The target is a bacterial B12-binding domain-containing protein, or possibly one domain of it: MTAKARPKVIMAKLGLDGHSNGLRIVSKWLQDAGFTVVYLGLYNTAEGIIKAAREEDARIIGCSFLEGAHLYYVRRLAALARKYKMEDIRLVVGGTIPPGDVARLKKLGVCEVFTPGTPRSTIIAGLKALS

The starting design is a minibinder of 80 residues: SNYSKEDYVAMFSNIALRVKEKLVEGKPEDIKKKFNDITKETKSELKKELSKVSSQEDMSDVLQKYVYIFSEKVLELLKQ

A model of the two together, with the target as the first chain:
């Protein structure tokens, strides 16, 4: 064992939210910052994301939400992580999240919640700290 | 800031309309019919559950739940 691997992150939107621009932009920032980005794009199921994380051996999952359902999707991701013995998953949530839901997401195991105005450097540093 | 129960139903209907236009419009007629059935059924359950709550937080949570249910059913439909 002699070389440090690049940190690997899944970047995805769950459900039927078709807004791709923020997901693409943050994915590019992470790639430029030295991450291996597994870009799943739009229209993912929670099971599809956990399956991809297993197949890629990726333990950081970045999910973006603009049209709600974030509490229910995060509950589902957490349940699937337990089912597949992947409880070491580091889940990060971005997008338009009501302030009252931030604490609720963290109680469900979300490591970081980033609003649309969060600076690039803050997002990169936050994800590097999870690596 | 304060939305009626009818406003929450309209929010769901607007999401369903965008999904129809973006993901369903080009599909075979049997898929369109199944999508419409999913939309009607989910909207009916949303209305029923909204009638049981009165706070903005609870109504927002009910909307989140049914957007989640809708999304999962539609994603499964589109895999067929």
């Amino acid at each position: 064992m002699t070389a440090k691997a690049r940190p690997k992150v899944i970047m995805a939107k769950l459900g039927l939210d078709g807004h791709s621009n923020g997901l693409r932009i943050v994915s590019k920032w992470l790639q430029d910052a030295g991450f291996t980005v597994v870009y799943l794009g739009l229209y993912n199921t929670a099971e599809g994301i956990i399956k991809a994380a297993r197949e890629e051996d990726a333990r950081i999952i970045g999910c973006s939400f603009l049209e709600g359902a974030h509490l229910y999707y995060v509950r589902r991701l957490a349940a699937l992580a337990r089912k597949y013995k992947m409880e070491d998953i580091r889940l990060v949530v971005g997008g338009t999240i009501p302030p009252g839901d931030v604490a609720r997401l963290k109680k469900l195991g979300v490591c970081e919640v980033f609003t649309p105005g969060t600076p690039r450097s803050t997002i990169i540093a936050g994800l590097k700290a999870l690596s | 800031s304060n939305y009626s129960k009818e406003d929450y139903v309209a929010m769901f209907s607007n999401i369903a309309l965008r999904v129809k236009e973006k993901l369903v419009e080009g599909k075979p007629e049997d898929i369109k019919k199944k999508f419409n059935d999913i939309t009607k059924e989910t909207k009916s359950e949303l209305k029923k559950e909204l009638s049981k709550v009165s706070s903005q937080e609870d109504m927002s949570d009910v909307l989140q739940k049914y957007v989640y249910i809708f999304s999962e059913k539609v994603l499964e439909l589109l895999k067929q």

The site combines target loops, carrying G15, L16, Y43, T45 and E67 to A69, with helical stretches carrying H70 to R76, D101 and R104. The binder lays its third helix across this surface, with its first helix alongside. Everything we will see is computed, not measured: the structures are models, and each outcome is a prediction of binding based on how the modelled interface is rated.

We begin with R18S+Q64D. R18, on the binder's first helix, forms a salt bridge with target E67. Q64, on the third, nestles against target A69 to Y72, hydrogen bonding to the backbone of H70 and L71 and to D101. The variant ranks worse than the start. Serine has no lasting partner, and aspartate reaches only target A69. Either loss could be responsible, and an acid may also be unwelcome near target D101.

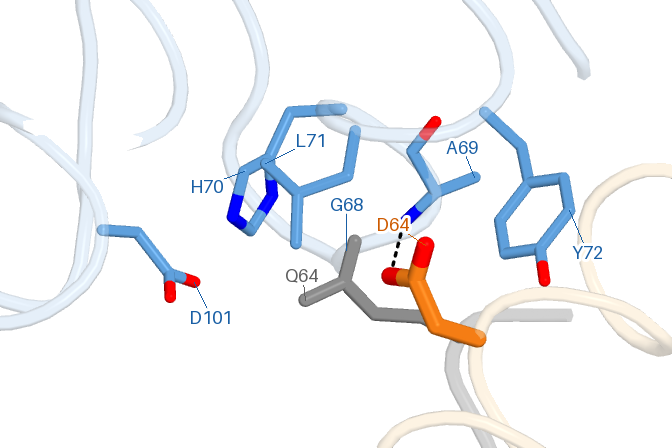
Q64D beside target G68 to Y72 and D101, with the old side chain gray, the new one orange and the target's residues blue. Throughout, dashed lines are the polar contacts of just the one model drawn; the discussion ignores those that don't recur across predictions.

R18H+Y68F changes that same salt-bridging arginine, along with binder Y68, which rests against target Y72 and Y73. This is a poorer predicted binder than the start. Phenylalanine keeps both aromatic neighbors and adds target R76, but histidine fails to engage the target. Binder E57 also loses its salt bridge to target R104, and binder Q64 loosens its hold. The arginine is a common suspect in the variants so far, though neither isolates it.

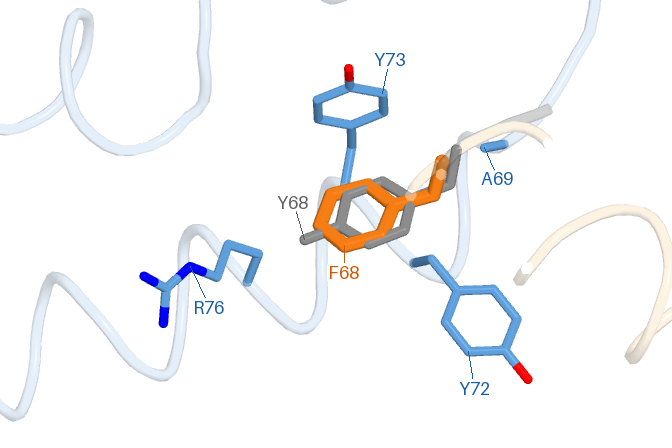
Y68F with target A69, Y72, Y73 and R76.

V19Q alters a first-helix valine that touches target L16. It ranks worse than the start. Glutamine still meets the leucine and even hydrogen bonds to its backbone. The likely lesson is that a new hydrogen bond need not repay the cost of putting a polar group against a greasy side chain.

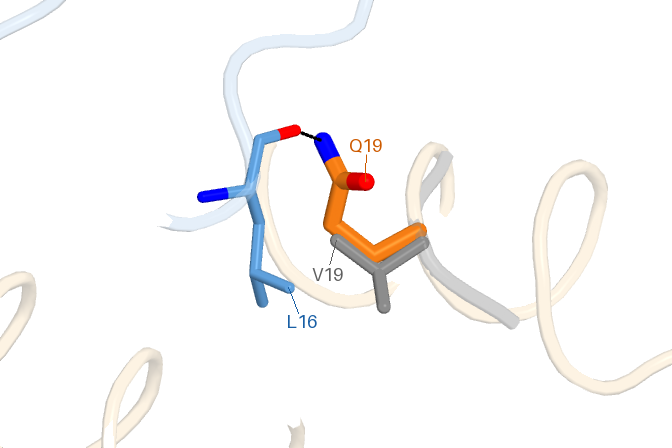
V19Q next to target L16.

In S71N+K79R, both substitutions are on the third helix, where S71 touches target L16 and K79 has no regular partner. The variant is a better predicted binder and becomes the running best. Asparagine extends the contact to target G15 and hydrogen bonds to target Y73, while R79 stays free. The gain comes even though binder L75 leaves target Y43 and binder E72 nears the like-charged target E47. Asparagine is the plausible source, but the pair is tested together.

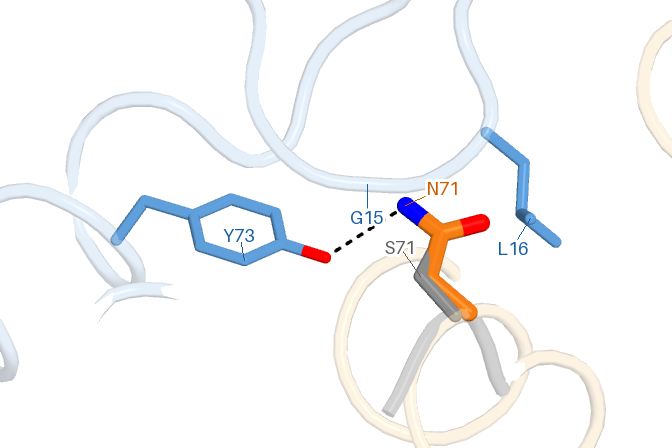
S71N among target G15, L16 and Y73.

N71I+L75A replaces that asparagine and binder L75, which also lies against target G15 and L16. It ranks far worse than the running best, and the binder cannot be placed reliably, so there are no new contacts to read. Isoleucine gives up a polar group and alanine removes much of a hydrophobic side chain, both at the same loop.

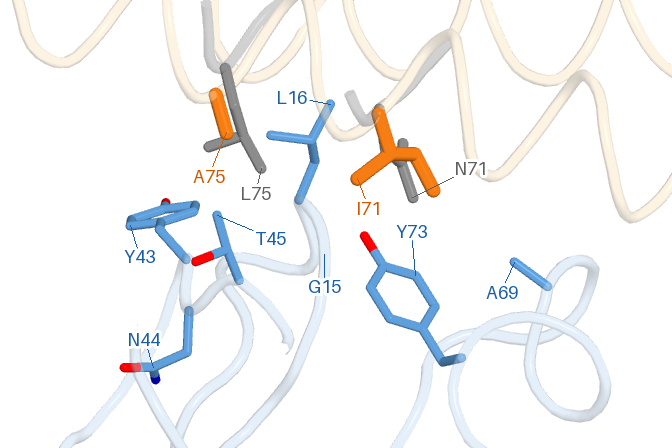
N71I+L75A with target G15, L16, Y43 to T45, A69 and Y73.

Q64N shortens the binder glutamine that bonds to the target's H70 and L71 backbone and to D101. The result is a poorer predicted binder. Asparagine bonds to the backbone of target A69, H70 and L71 but no longer to D101, and binder N71 loses its bond to target Y73. In this setting, the extra backbone bond apparently does not cover those losses.

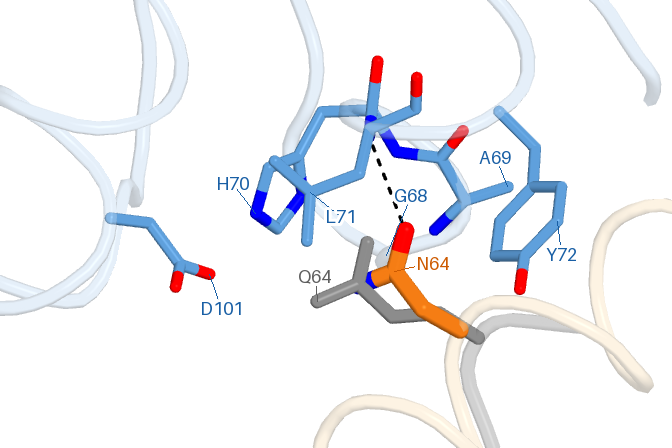
Q64N with target G68 to Y72 and D101.

Next comes K22R+D61E. K22, on the first helix, just grazes target G18. D61, on the third, pairs with target R104 but sits close to the negative charge of target D101. This variant ranks better and takes over as the running best. Arginine settles against target G18 and hydrogen bonds to target Y43 and the L16 backbone. Glutamate bridges both R75 and R104 of the target, leans on Y72, and no longer crowds D101. Extra reach seems useful at both positions, though we cannot divide the credit.

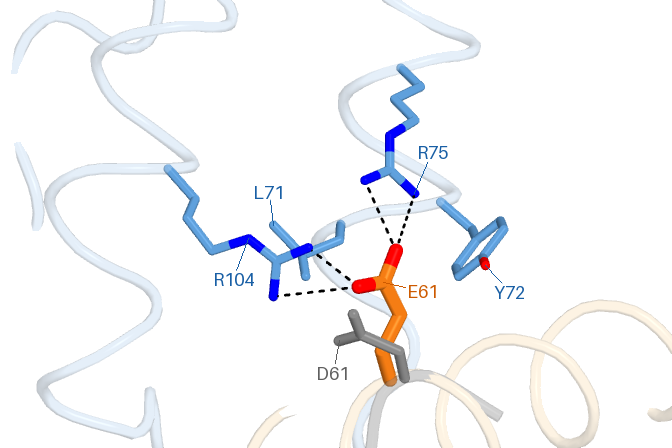
D61E with target L71, Y72, R75 and R104.

Q64R+L75F enlarges the binder's backbone-bonding glutamine and its leucine at target G15 and L16. The predicted binding is far poorer than for the running best. Phenylalanine adds contacts with target Y43 and T45, although binder F70 and N71 each lose a contact with the G15 and L16 loop. Arginine forms a salt bridge with target D101, but abandons the backbone bonds and approaches the positive target R104. That is probably a bad trade, and the bulky ring may contribute too.

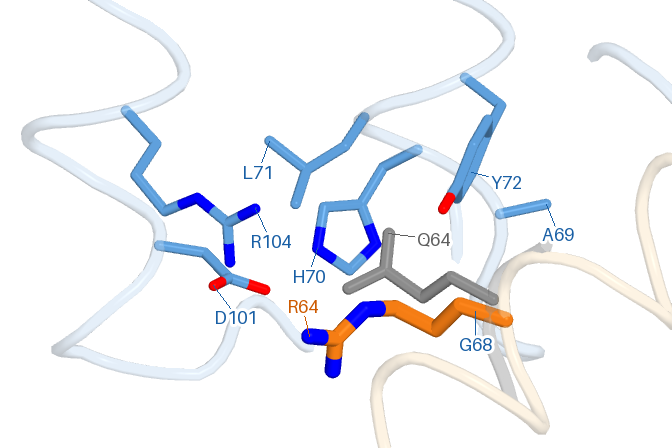
Q64R with target G68 to Y72, D101 and R104.

V67I+Y68H changes neighbors in the binder's third helix: V67 sits on target A69, and Y68 on target Y72 and Y73. It ranks far worse. Yet histidine keeps both partners, and isoleucine merely adds target G68, so the contacts do not explain the drop. A smaller, more polar ring or a crowded loop are both possibilities.

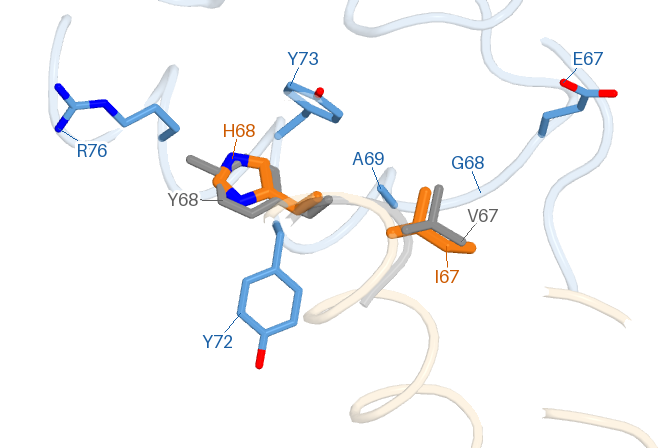
V67I+Y68H with target E67 to A69, Y72, Y73 and R76.

With Y68E+F70S, the same binder tyrosine changes together with binder F70, which touches target L16. This is a much poorer predicted binder, and no dependable arrangement of the complex emerges. Swapping aromatic rings for an acid and a small polar group presumably strips away hydrophobic surface that the interface needs.

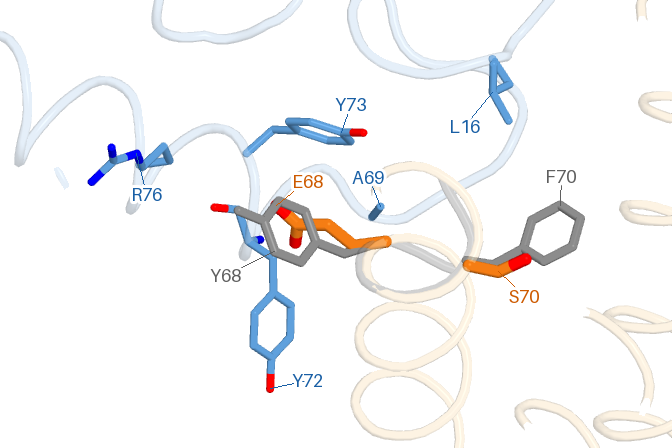
Y68E+F70S laid onto the earlier design's pose, with target L16, A69, Y72, Y73 and R76.

V19N+L23F takes us back to the first helix, where V19 meets target L16 and L23 meets target Y43. The variant ranks far worse. Asparagine stays on the leucine, phenylalanine touches both target residues, and binder R22 trades target G18 for a salt bridge with target E67. Little seems lost from the contacts. A polar residue at binder position 19 echoes V19Q, but the larger ring could also be at fault.

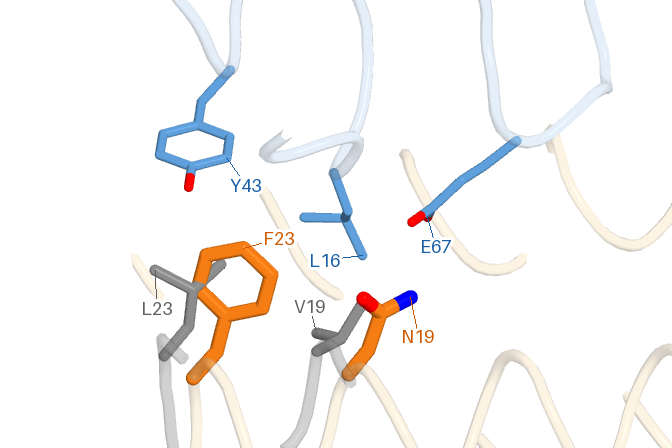
V19N+L23F with target L16, Y43 and E67.

Y68K+N71S replaces the binder tyrosine on target Y72 and Y73, and the asparagine spanning target G15, L16 and Y73. It is a far poorer predicted binder, with no trustworthy placement on the target. Since the starting design docks with serine at 71, suspicion falls more on the charged, flexible lysine standing in for a ring.

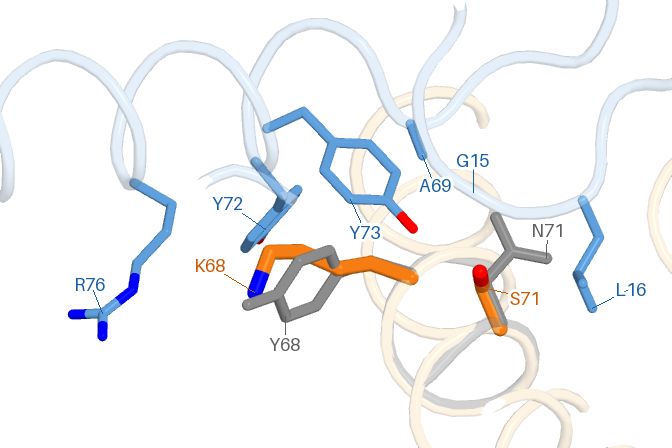
Y68K+N71S laid onto the earlier design's pose, with target G15, L16, A69, Y72, Y73 and R76.

Q64K+N71S pairs that same return to serine with a change to the binder glutamine at the target's H70 and L71 backbone. It ranks far worse, and again the binder's position is uncertain. Lysine can donate hydrogen bonds but cannot accept them as an amide does, which may matter here, on top of any cost from the serine.

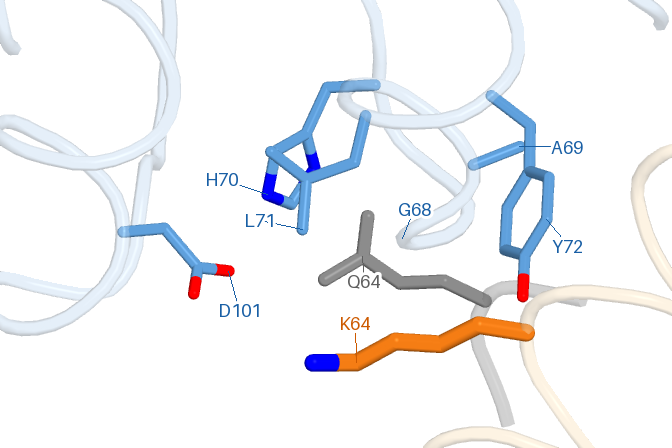
Q64K with target G68 to Y72 and D101.

Q64N+L75M alters that glutamine again, along with the binder leucine against target G15 and L16. This variant is a better predicted binder, and it is the new running best. Asparagine bonds to the backbone of target A69, H70 and L71, with a further bond to H70. Methionine keeps the leucine's partners and reaches target T45. Binder E61, Y68 and E72 gain contacts, while binder F70 leaves target L16 and binder N71 loses its bond to target Y73.

Recall that Q64N alone ranked worse. The flexible methionine may make the difference, but the binder has also acquired R22 and E61 since then, so the asparagine may simply suit its new surroundings.

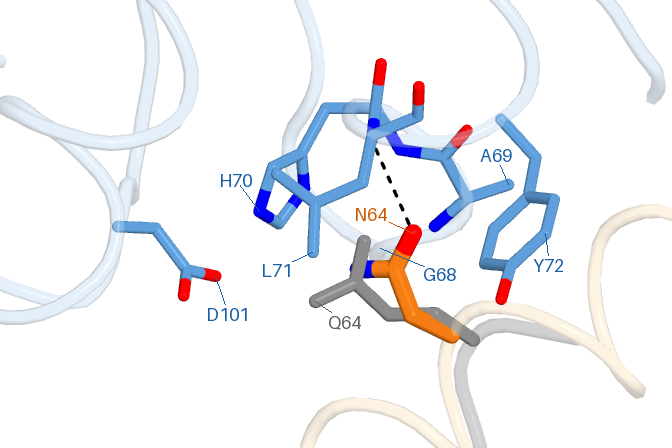
Q64N with target G68 to Y72 and D101.

In V67T+N71I, the binder's valine touches target A69, and its asparagine touches target G15, L16 and Y73. Against the running best, it ranks far worse. Both new residues keep those partners, and binder M75 slips off target T45, which hardly explains so large a fall. Both variants carrying isoleucine at 71 fare badly, hinting that a branched hydrophobic residue fits poorly there, although each has another substitution.

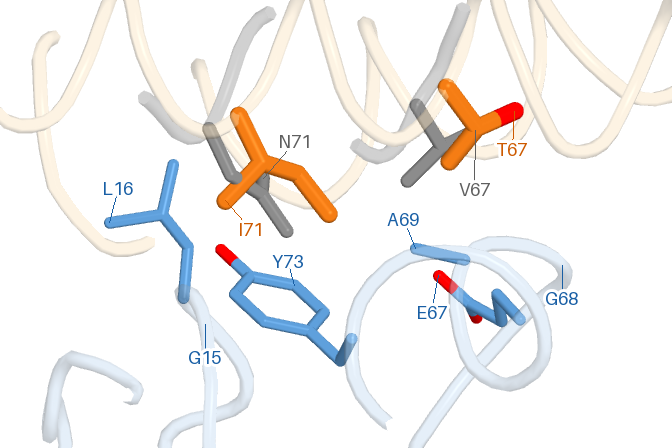
V67T+N71I with target G15, L16, E67 to A69 and Y73.

L63F changes a third-helix leucine that has no consistent contact with the target. It ranks better and becomes the running best. The ring itself only brushes target E67. Elsewhere, binder S60 gains a hydrogen bond to target D101 and binder E57 a backbone hydrogen bond with target R104, while binder N64 loses its additional bond to target H70 and binder Y68 leaves target A69. The benefit may be indirect, through a small shift in how the helix sits.

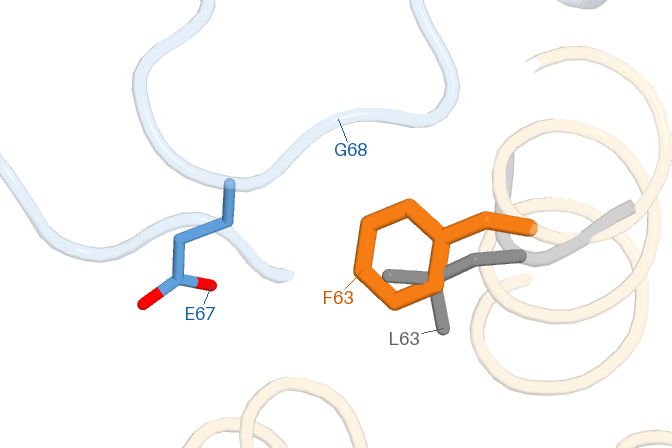
L63F near target E67 and G68.

That is the best design overall. It carries K22R+D61E+L63F+Q64N+S71N+L75M+K79R, has a confidently modelled interface, and is a far better predicted binder than the start.

Here is its sequence: SNYSKEDYVAMFSNIALRVKERLVEGKPEDIKKKFNDITKETKSELKKELSKVSSQEDMSEVFNKYVYIFNEKVMELLRQ

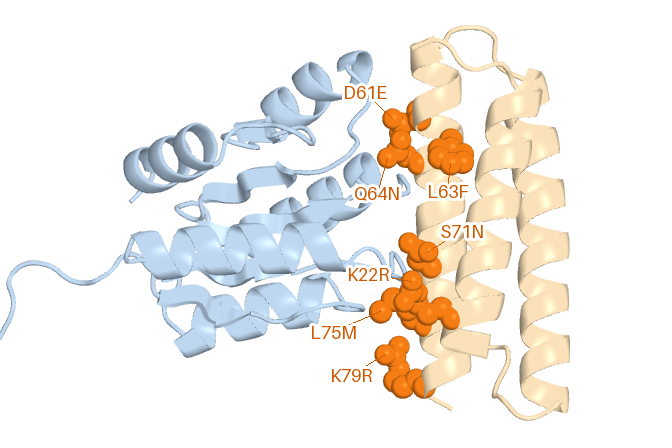
The whole final complex, with the target pale blue, the binder pale orange and side chains that differ from the start shown as orange spheres.

So what does this target want? Around target G15, L16 and Y43, the predictions favor hydrophobic side chains: binder V19, L23, V74 and M75, with a small amide at 71. In the middle, they favor valine at binder 67 against target A69, tyrosine at 68 against target Y72 and Y73, and a neutral amide at 64 to bond with the target backbone. Whether glutamine or asparagine does better there seems to depend on the rest of the design.

The favored charges are complementary, with binder R18 facing target E67, and binder E57 and E61 facing target R104, E61 also reaching R75. Phenylalanine helps at binder 63 despite little direct contact. Arginine at 22 arrives with a gain, but its contacts do not persist in the final model.

The predictions disfavor a polar residue at binder 19 and, on the evidence of paired substitutions only, a charge at 64, loss of R18 or Y68, and isoleucine at 71. Added contacts alone are a poor guide here, since several variants gain them and still rank worse.